# A nanobody against a DUF2513 domain protein

The binder covered a mostly helical surface of the DUF2513 domain-containing protein from Pigmentiphaga litoralis, where aliphatic side chains lay among aspartates and glutamates. All structures and binding outcomes described here were computed, and none was measured.

Target sequence, possibly one domain of the protein: MQRDSHTVVLLLRLLREAETSYVGTTALSEGLADIAGDDDVPEGWTQHHLEIMSDIGLVKPKHPGPVTSSTEWRLAWEGYNAVEDSGDDDEDDDTLDD

Starting nanobody: EVQLVESGGGLVQTGDSLRLSCAASGSSGRIYIMAWFRQAPGKQRELVARVDSGGNAVYADFAKVRFTISRDTAKQTVYLQMSSLRPEDTAVYYCAVVWRASLYWGQGTQVTVSS

Co-folded model of the target and the binder:
Amino acid sequence: MQRDSHTVVLLLRLLREAETSYVGTTALSEGLADIAGDDDVPEGWTQHHLEIMSDIGLVKPKHPGPVTSSTEWRLAWEGYNAVEDSGDDDEDDDTLDD
Amino acid sequence: EVQLVESGGGLVQTGDSLRLSCAASGSSGRIYIMAWFRQAPGKQRELVARVDSGGNAVYADFAKVRFTISRDTAKQTVYLQMSSLRPEDTAVYYCAVVWRASLYWGQGTQVTVSS
């Protein structure tokens, strides 16, 4: 359960930082491996997380239909909002709380 | 880190209603999406419904008629009203929220619908 939240954050950032609007599942897996610094991403790991993220409204596949290992992804509107609020300098969480 | 506390599950009979609740605590700020998922034994976790900060809801096909998601922004709480329950609704129901690009899950609440 908790492992999924790290992967979600990393995938959102990879999509936000990409030079293209759509990014393929394989490229996202390579990005995750680069960030982790060594290990291959397990087969199906990236696709699994993207499917959950799509269900909750953070990402969308390029084309409607069955998701495969070749599916390309973009941020949905809510995904853009989530990653914008997580900004690199938002570690200061002690602002005024109502 | 957001902490999620789910309640309202239990053992009920076919045709009964239940209301699940999930309260989010542990940080201030915007929670963009609150959602319910469910997972039956041997199956993958699936979306039941989600609701954004503006109150717009999306439902899975099986839930569109019988289930209603709502949120109370002041309490940072999401609800799932389940009506006309059927044995196939038997599952662990999980609350999920999106906060600061992270997806947080509750520990789940069991719903069991007997025939």
């Amino acid at each position: 359960m908790q492992r999924d939240s790290h992967t979600v954050v990393l995938l959102l950032r990879l999509l936000r930082e990409a030079e293209t609007s759509y990014v393929g599942t394989t490229a996202l897996s390579e990005g995750l491996a680069d960030i982790a610094g060594d290990d291959d991403v397990p087969e199906g790991w990236t696709q699994h997380h993207l499917e959950i993220m799509s269900d909750i409204g953070l990402v969308k596949p390029k084309h409607p239909g069955p998701v495969t290992s070749s599916t390309e992804w973009r941020l949905a509107w809510e995904g853009y909002n989530a990653v914008e609020d997580s900004g690199d300098d938002d570690e200061d969480d002690d602002t005024l709380d109502d | 880190e957001v902490q999620l506390v789910e309640s309202g599950g239990g053992l009920v009979q076919t045709g009964d209603s239940l209301r699940l609740s999930c309260a989010a605590s542990g940080s201030s700020g915007r929670i963009y999406i609150m959602a319910w998922f469910r997972q039956a034994p041997g199956k993958q976790r699936e979306l039941v419904a989600r609701v954004d900060s503006g109150g717009n809801a999306v439902y899975a096909d099986f839930a569109k008629v019988r289930f209603t998601i709502s949120r109370d922004t002041a309490k940072q709480t999401v609800y799932l009203q389940m009506s006309s329950l059927r044995p196939e609704d038997t599952a662990v129901y999980y609350c999920a929220v999106v906060w600061r690009a992270s997806l947080y899950w509750g520990q789940g609440t069991q719903v069991t619908v007997s025939s």

Numbering runs sequentially along each chain, without an antibody scheme, and residues belong to the binder unless marked as the target's. At the start, I33, A35, F37, R50 and V98 surrounded target I56. Y32 reached target N81 and D85, while L103 rested against target V8.

## 1. S27G+S28Q+R30G+A35D

With S27G+S28Q+R30G+A35D, all in CDR1, the nanobody was a poorer predicted binder, so the starting sequence remained the working design. Of these positions, only A35 had made steady contact, against target I56. The variant could not be placed reliably. Burying a carboxylate beside isoleucine may have been costly, though the new glycines could also have loosened the loop.

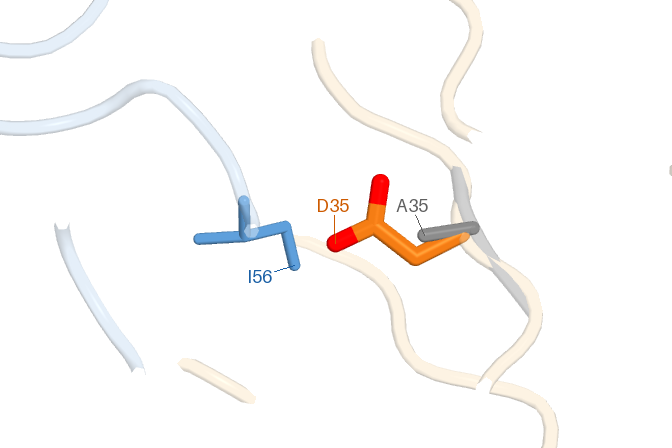
A35D laid onto the earlier pose near target I56, with the old side chain gray, the new one orange and the target blue. Dashes in these pictures mark polar contacts in a single prediction; a bond that most other predictions lack is treated as absent in the text.

## 2. R100N

R100N in CDR3 left the modelled interaction about the same and was not kept. Arginine had grazed target A82 and S86, and asparagine only brushed target V9 and S86. There was apparently little to lose at this position in the starting design.

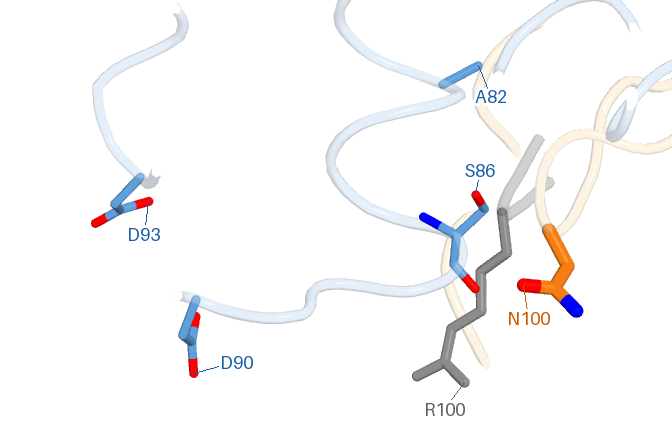
R100N with target A82, S86, D90 and D93.

## 3. I33V+A57T+V58A+S102G

I33V+A57T+V58A+S102G gave a comparable predicted binder and was set aside. Valine, a carbon smaller than isoleucine, preserved the packing on target I56 and E78. CDR2 positions 57 and 58 had no lasting contact before or after, and CDR3 position 102 stayed at the fringe of target S5 and V9. D52 gained packing against target E78, without evident benefit.

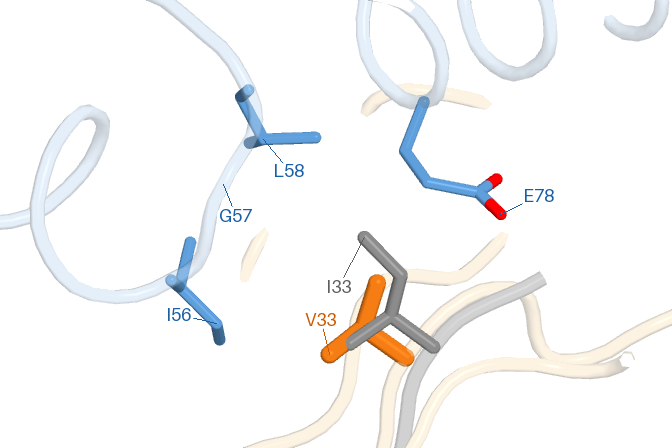
I33V with target I56, G57, L58 and E78.

## 4. S27P+S28Y+I33L+L103E

The modelled interaction got weaker with S27P+S28Y+I33L+L103E, which was dropped. I33 had lain against target I56 and E78, and L103 in CDR3 against target V8, whereas neither serine had a steady partner. No dependable pose emerged. A charge facing a valine on an acidic surface was a plausible liability, but its effect could not be separated from the others.

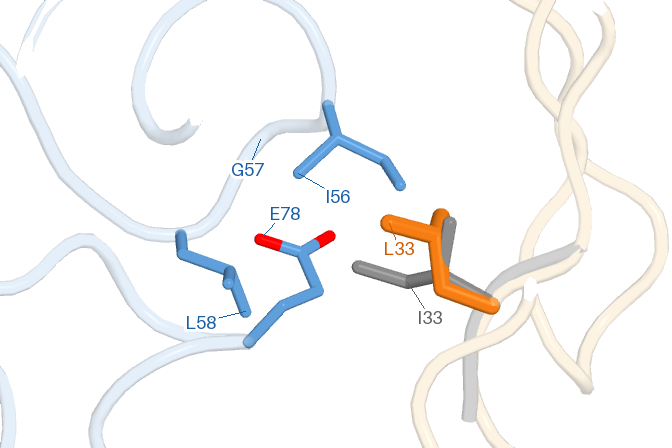
I33L laid onto the earlier pose, with target I56, G57, L58 and E78.

## 5. Y32N

Y32N in CDR1 made a far better predicted binder and became the working design. Tyrosine had packed against target N81 and D85 and hydrogen-bonded to the latter. Asparagine retained that bond while settling against target A82. Elsewhere, I33 gained packing on target L58, D52 on target E78 and R100 on target S86. The smaller side chain may have let the surrounding loops sit closer.

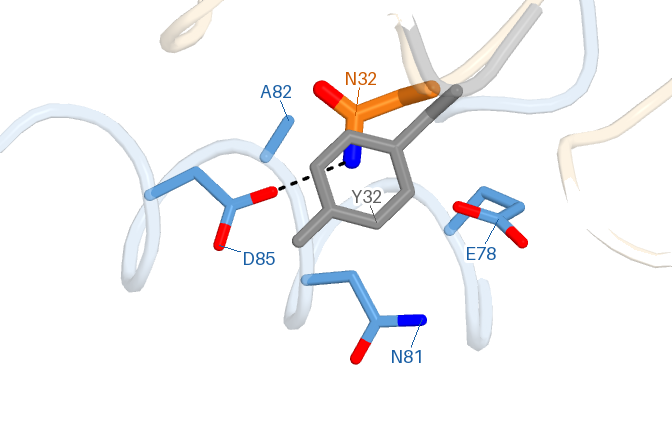
Y32N with target E78, N81, A82 and D85.

## 6. I33L+Y104V

I33L+Y104V weakened the modelled interaction and was discarded. Leucine met target I56, G57, L58 and E78, just as isoleucine had, while CDR3 position 104 lost a glancing contact with target Q2. These small differences did not explain the decline.

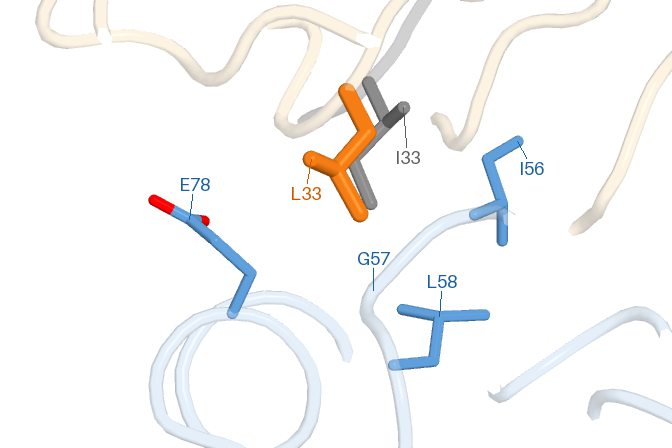
I33L with target I56, G57, L58 and E78.

## 7. R50H+R100K+L103Q+Y104N

The variant R50H+R100K+L103Q+Y104N was a far poorer predicted binder, and the working design stood. R50 in CDR2 had hydrogen-bonded to the backbone of target D55 and lain along target I56 and G57. R100 had packed against target D85 and S86, L103 had covered target V8, and Y104 had skimmed target Q2. The new complex was too uncertain to read. Histidine's shorter reach and glutamine's polarity at a hydrophobic contact were both possible causes.

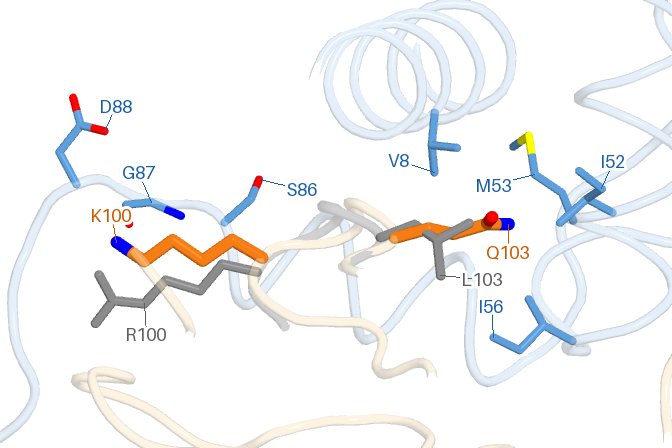
L103Q and R100K laid onto the earlier pose, with target residues including V8, I52, I56 and S86.

## 8. N32V+R50Y+D52S+S102G

With N32V+R50Y+D52S+S102G the modelled interaction got stronger, and all four substitutions entered the working design. V32 gave up the hydrogen bond to target D85 but packed against target E78, N81 and A82. Y50 lay against target D55 and I56 without arginine's backbone bond. S52 removed a negative charge beside target E78, and position 102 remained peripheral.

R30 gained a hydrogen bond to the backbone of target N81, although A35 and V98 lost their packing on target I56, and I33 on target L58. A closer fit at position 32 or reduced repulsion might have outweighed those losses, but neither was tested alone.

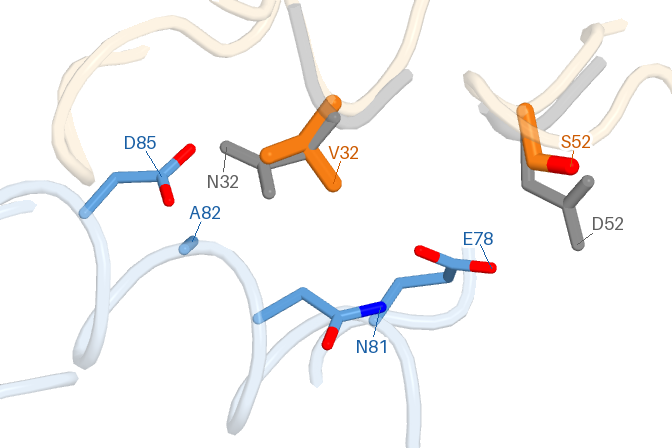
N32V and D52S with target E78, N81, A82 and D85.

## 9. S52D+A101D

S52D+A101D produced a far poorer predicted binder and was not retained. A101 in CDR3 had packed against target V9 and A82, with backbone hydrogen bonds to both. Aspartate lost those bonds, though it added packing on target L12, a salt bridge to target R13 and a hydrogen bond to target S86. D52 put like charge back beside target E78. S53 gained hydrogen bonds to target E78 and N81, while R30 let go of target N81 and V32 of target E78.

The new polar contacts may not have repaid the cost of stripping water from a carboxylate among hydrophobic side chains.

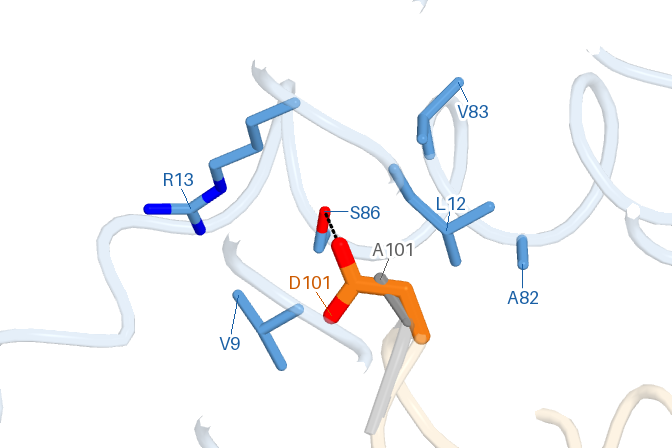
A101D with target V9, L12, R13, A82, V83 and S86.

## 10. Y50K

Y50K made the modelled interaction weaker, so tyrosine stayed. Lysine hydrogen-bonded to the backbone of target D55 and I56, and A35 and V98 regained target I56, but the ring's packing on target D55 was gone. A flexible lysine may have covered this patch less well than a flat side chain, despite its complementary charge.

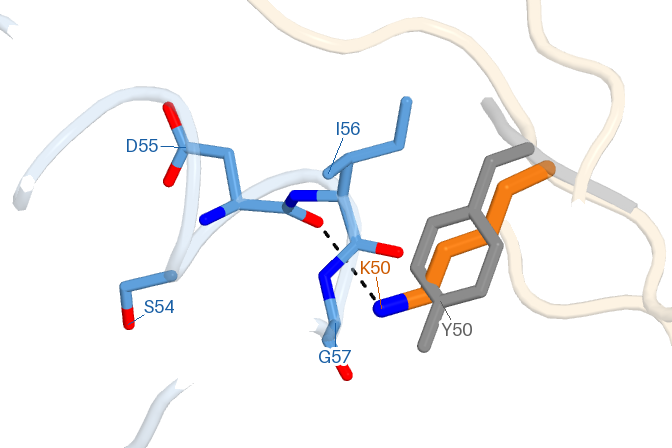
Y50K with target S54, D55, I56 and G57.

## 11. I33V+Y50R+S52D+G102S

Predicted binding was essentially unchanged by I33V+Y50R+S52D+G102S, which was not adopted. R50 recovered its bond to the backbone of target D55, A35 and V98 returned to target I56, and D52 again faced the like charge of target E78. Positions 33 and 102 kept their partners. Because this undid all of variant 8 except N32V, it suggested that V32 mattered to that gain, although I33V complicated the comparison.

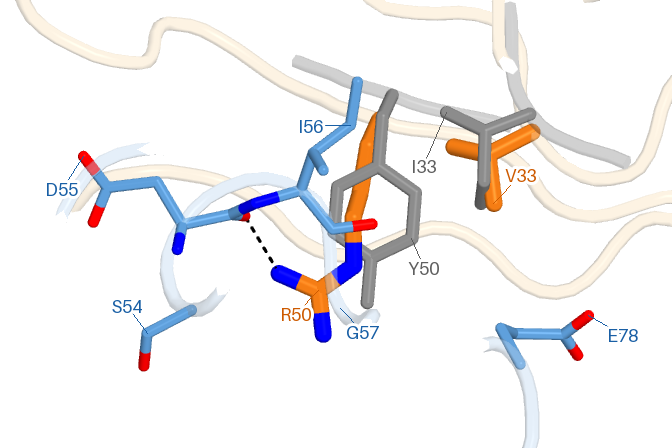
Y50R and I33V with target S54, D55, I56, G57 and E78.

## 12. I33V+V98I

I33V+V98I yielded a better predicted binder and became the working design. In CDR3, V98 had packed only on target L58, whereas the longer isoleucine also reached target I56. V33 kept the contacts with target I56 and E78. Since I33V had appeared in two neutral variants, fuller hydrophobic packing at position 98 was the likelier explanation, though it was not isolated.

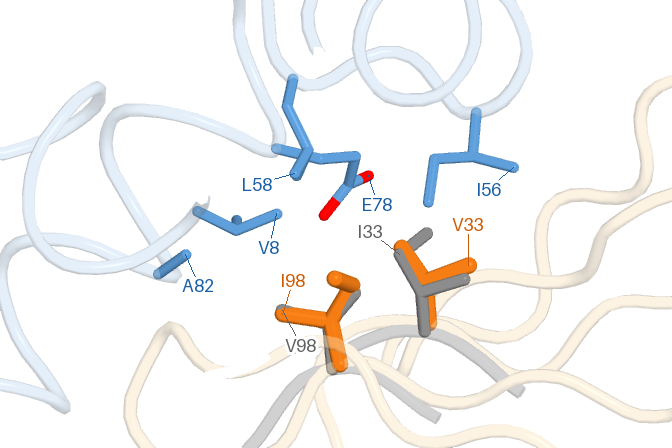
V98I and I33V with target V8, I56, L58, E78 and A82.

## 13. Y50L+L103F

The modelled interaction became far weaker with Y50L+L103F, and neither was kept. Y50 had covered target D55 and I56. L103 had fitted against target D4 and V8, its backbone bonded to that of target S5. The variant had no trustworthy placement, so losing a flat face at position 50 and crowding at position 103 remained conjectures.

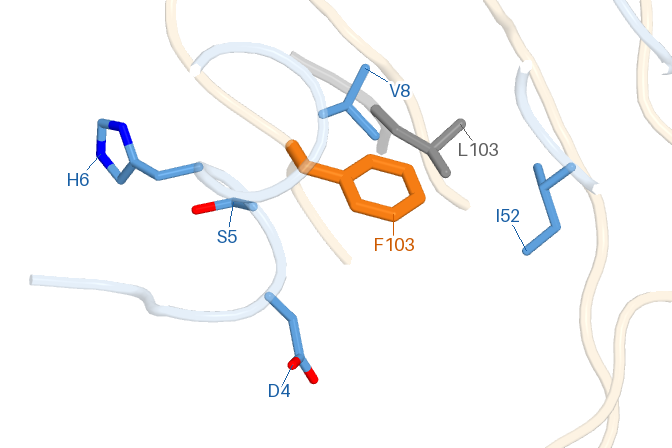
L103F with target D4, S5, H6, V8 and I52.

## 14. Y50R+S52D+I98V+A101P

Y50R+S52D+I98V+A101P was a much poorer predicted binder and was dropped. Proline still touched target V9 but lost alanine's backbone bond to it and the packing on target A82. R50 bonded to the backbone of target D55, D52 sat near target E78, and V98 retained target I56 and L58. The pose shifted: R30 lost target N81 and its salt bridge to target D85, while R100 gained target A82 and E84.

The other three residues had been tolerated together in variant 11, which pointed toward proline, a residue with no backbone NH to donate.

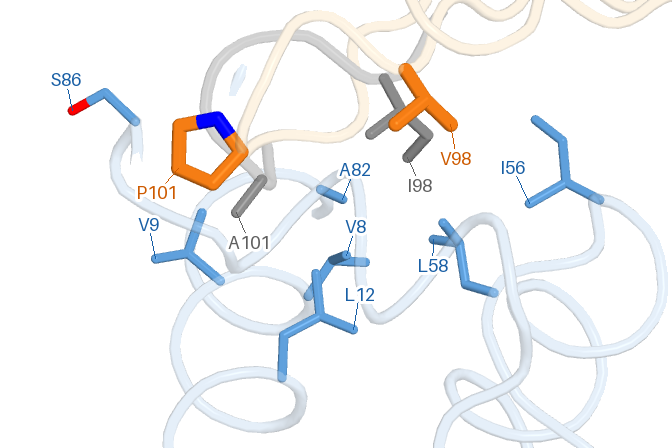
A101P and I98V with target residues including V9, I56, L58 and A82.

## 15. S52R+R100P

S52R+R100P made the modelled interaction far weaker and was discarded. S52 had only brushed target E78, but R100 had by now formed a salt bridge with target D89. No reliable pose was found. Proline could not supply that bridge and may have distorted CDR3, while arginine may have been too bulky at position 52.

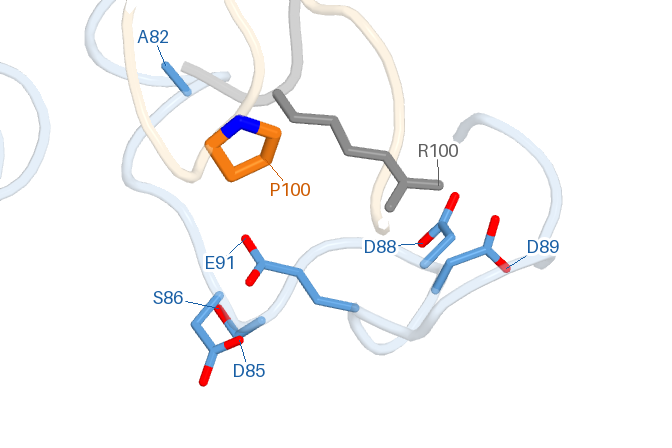
R100P with target residues including D85, S86 and D89.

## 16. R30Y+S52R

With R30Y+S52R the nanobody was a far poorer predicted binder, leaving the working design in place. R30 had packed on target N81, bonded to its backbone and paired with the charge of target D85. Tyrosine merely rested against that aspartate. R52 hardly reached target E78, F37 traded target D55 for target I52, and R100 lost its bridge to target D89. The lost charge pairs offered a likely reason, though S52R could have contributed.

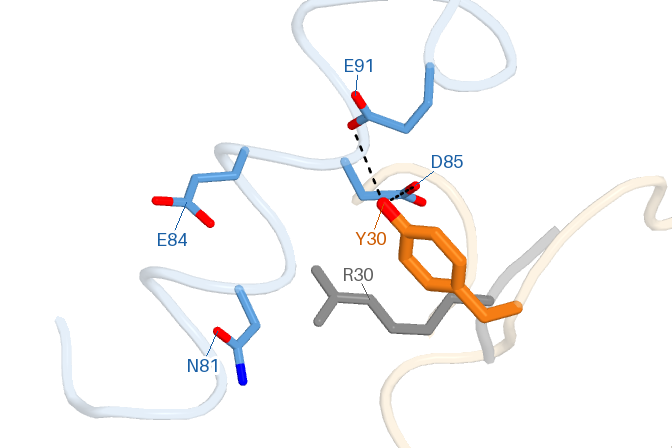
R30Y with target N81, E84, D85 and E91.

## What the target wants from a binder

The best design was variant 12, a far better predicted binder than the start, with a confidently modelled interface. It carried Y32V+I33V+R50Y+D52S+V98I+S102G.

Final sequence: EVQLVESGGGLVQTGDSLRLSCAASGSSGRIVVMAWFRQAPGKQRELVAYVSSGGNAVYADFAKVRFTISRDTAKQTVYLQMSSLRPEDTAVYYCAVIWRAGLYWGQGTQVTVSS

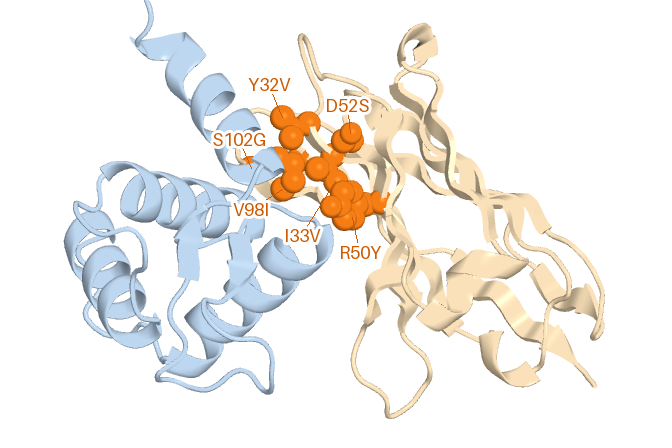
The whole final complex, with the target pale blue, the binder pale orange and side chains that differ from the start as orange spheres.

The predictions favored hydrophobic cover over target I56 and L58, supplied by V33, F37, Y50 and I98, and a compact residue such as valine at position 32. Position 33 accepted valine or isoleucine, and position 50 tyrosine or arginine. Small A101 and aliphatic L103 suited the helix bearing target S5, V8 and V9, combining packing with backbone hydrogen bonds. R30 and R100 paired with target D85 and D89, and the best designs kept position 52 small.

The predictions disfavored lysine at position 50. On the less certain evidence of combined substitutions, they also argued against acids at positions 35, 101 and 103, proline at 100 or 101, leucine at 33, arginine at 52, and replacing R30 or L103. Extra polar contacts alone did not ensure stronger predicted binding.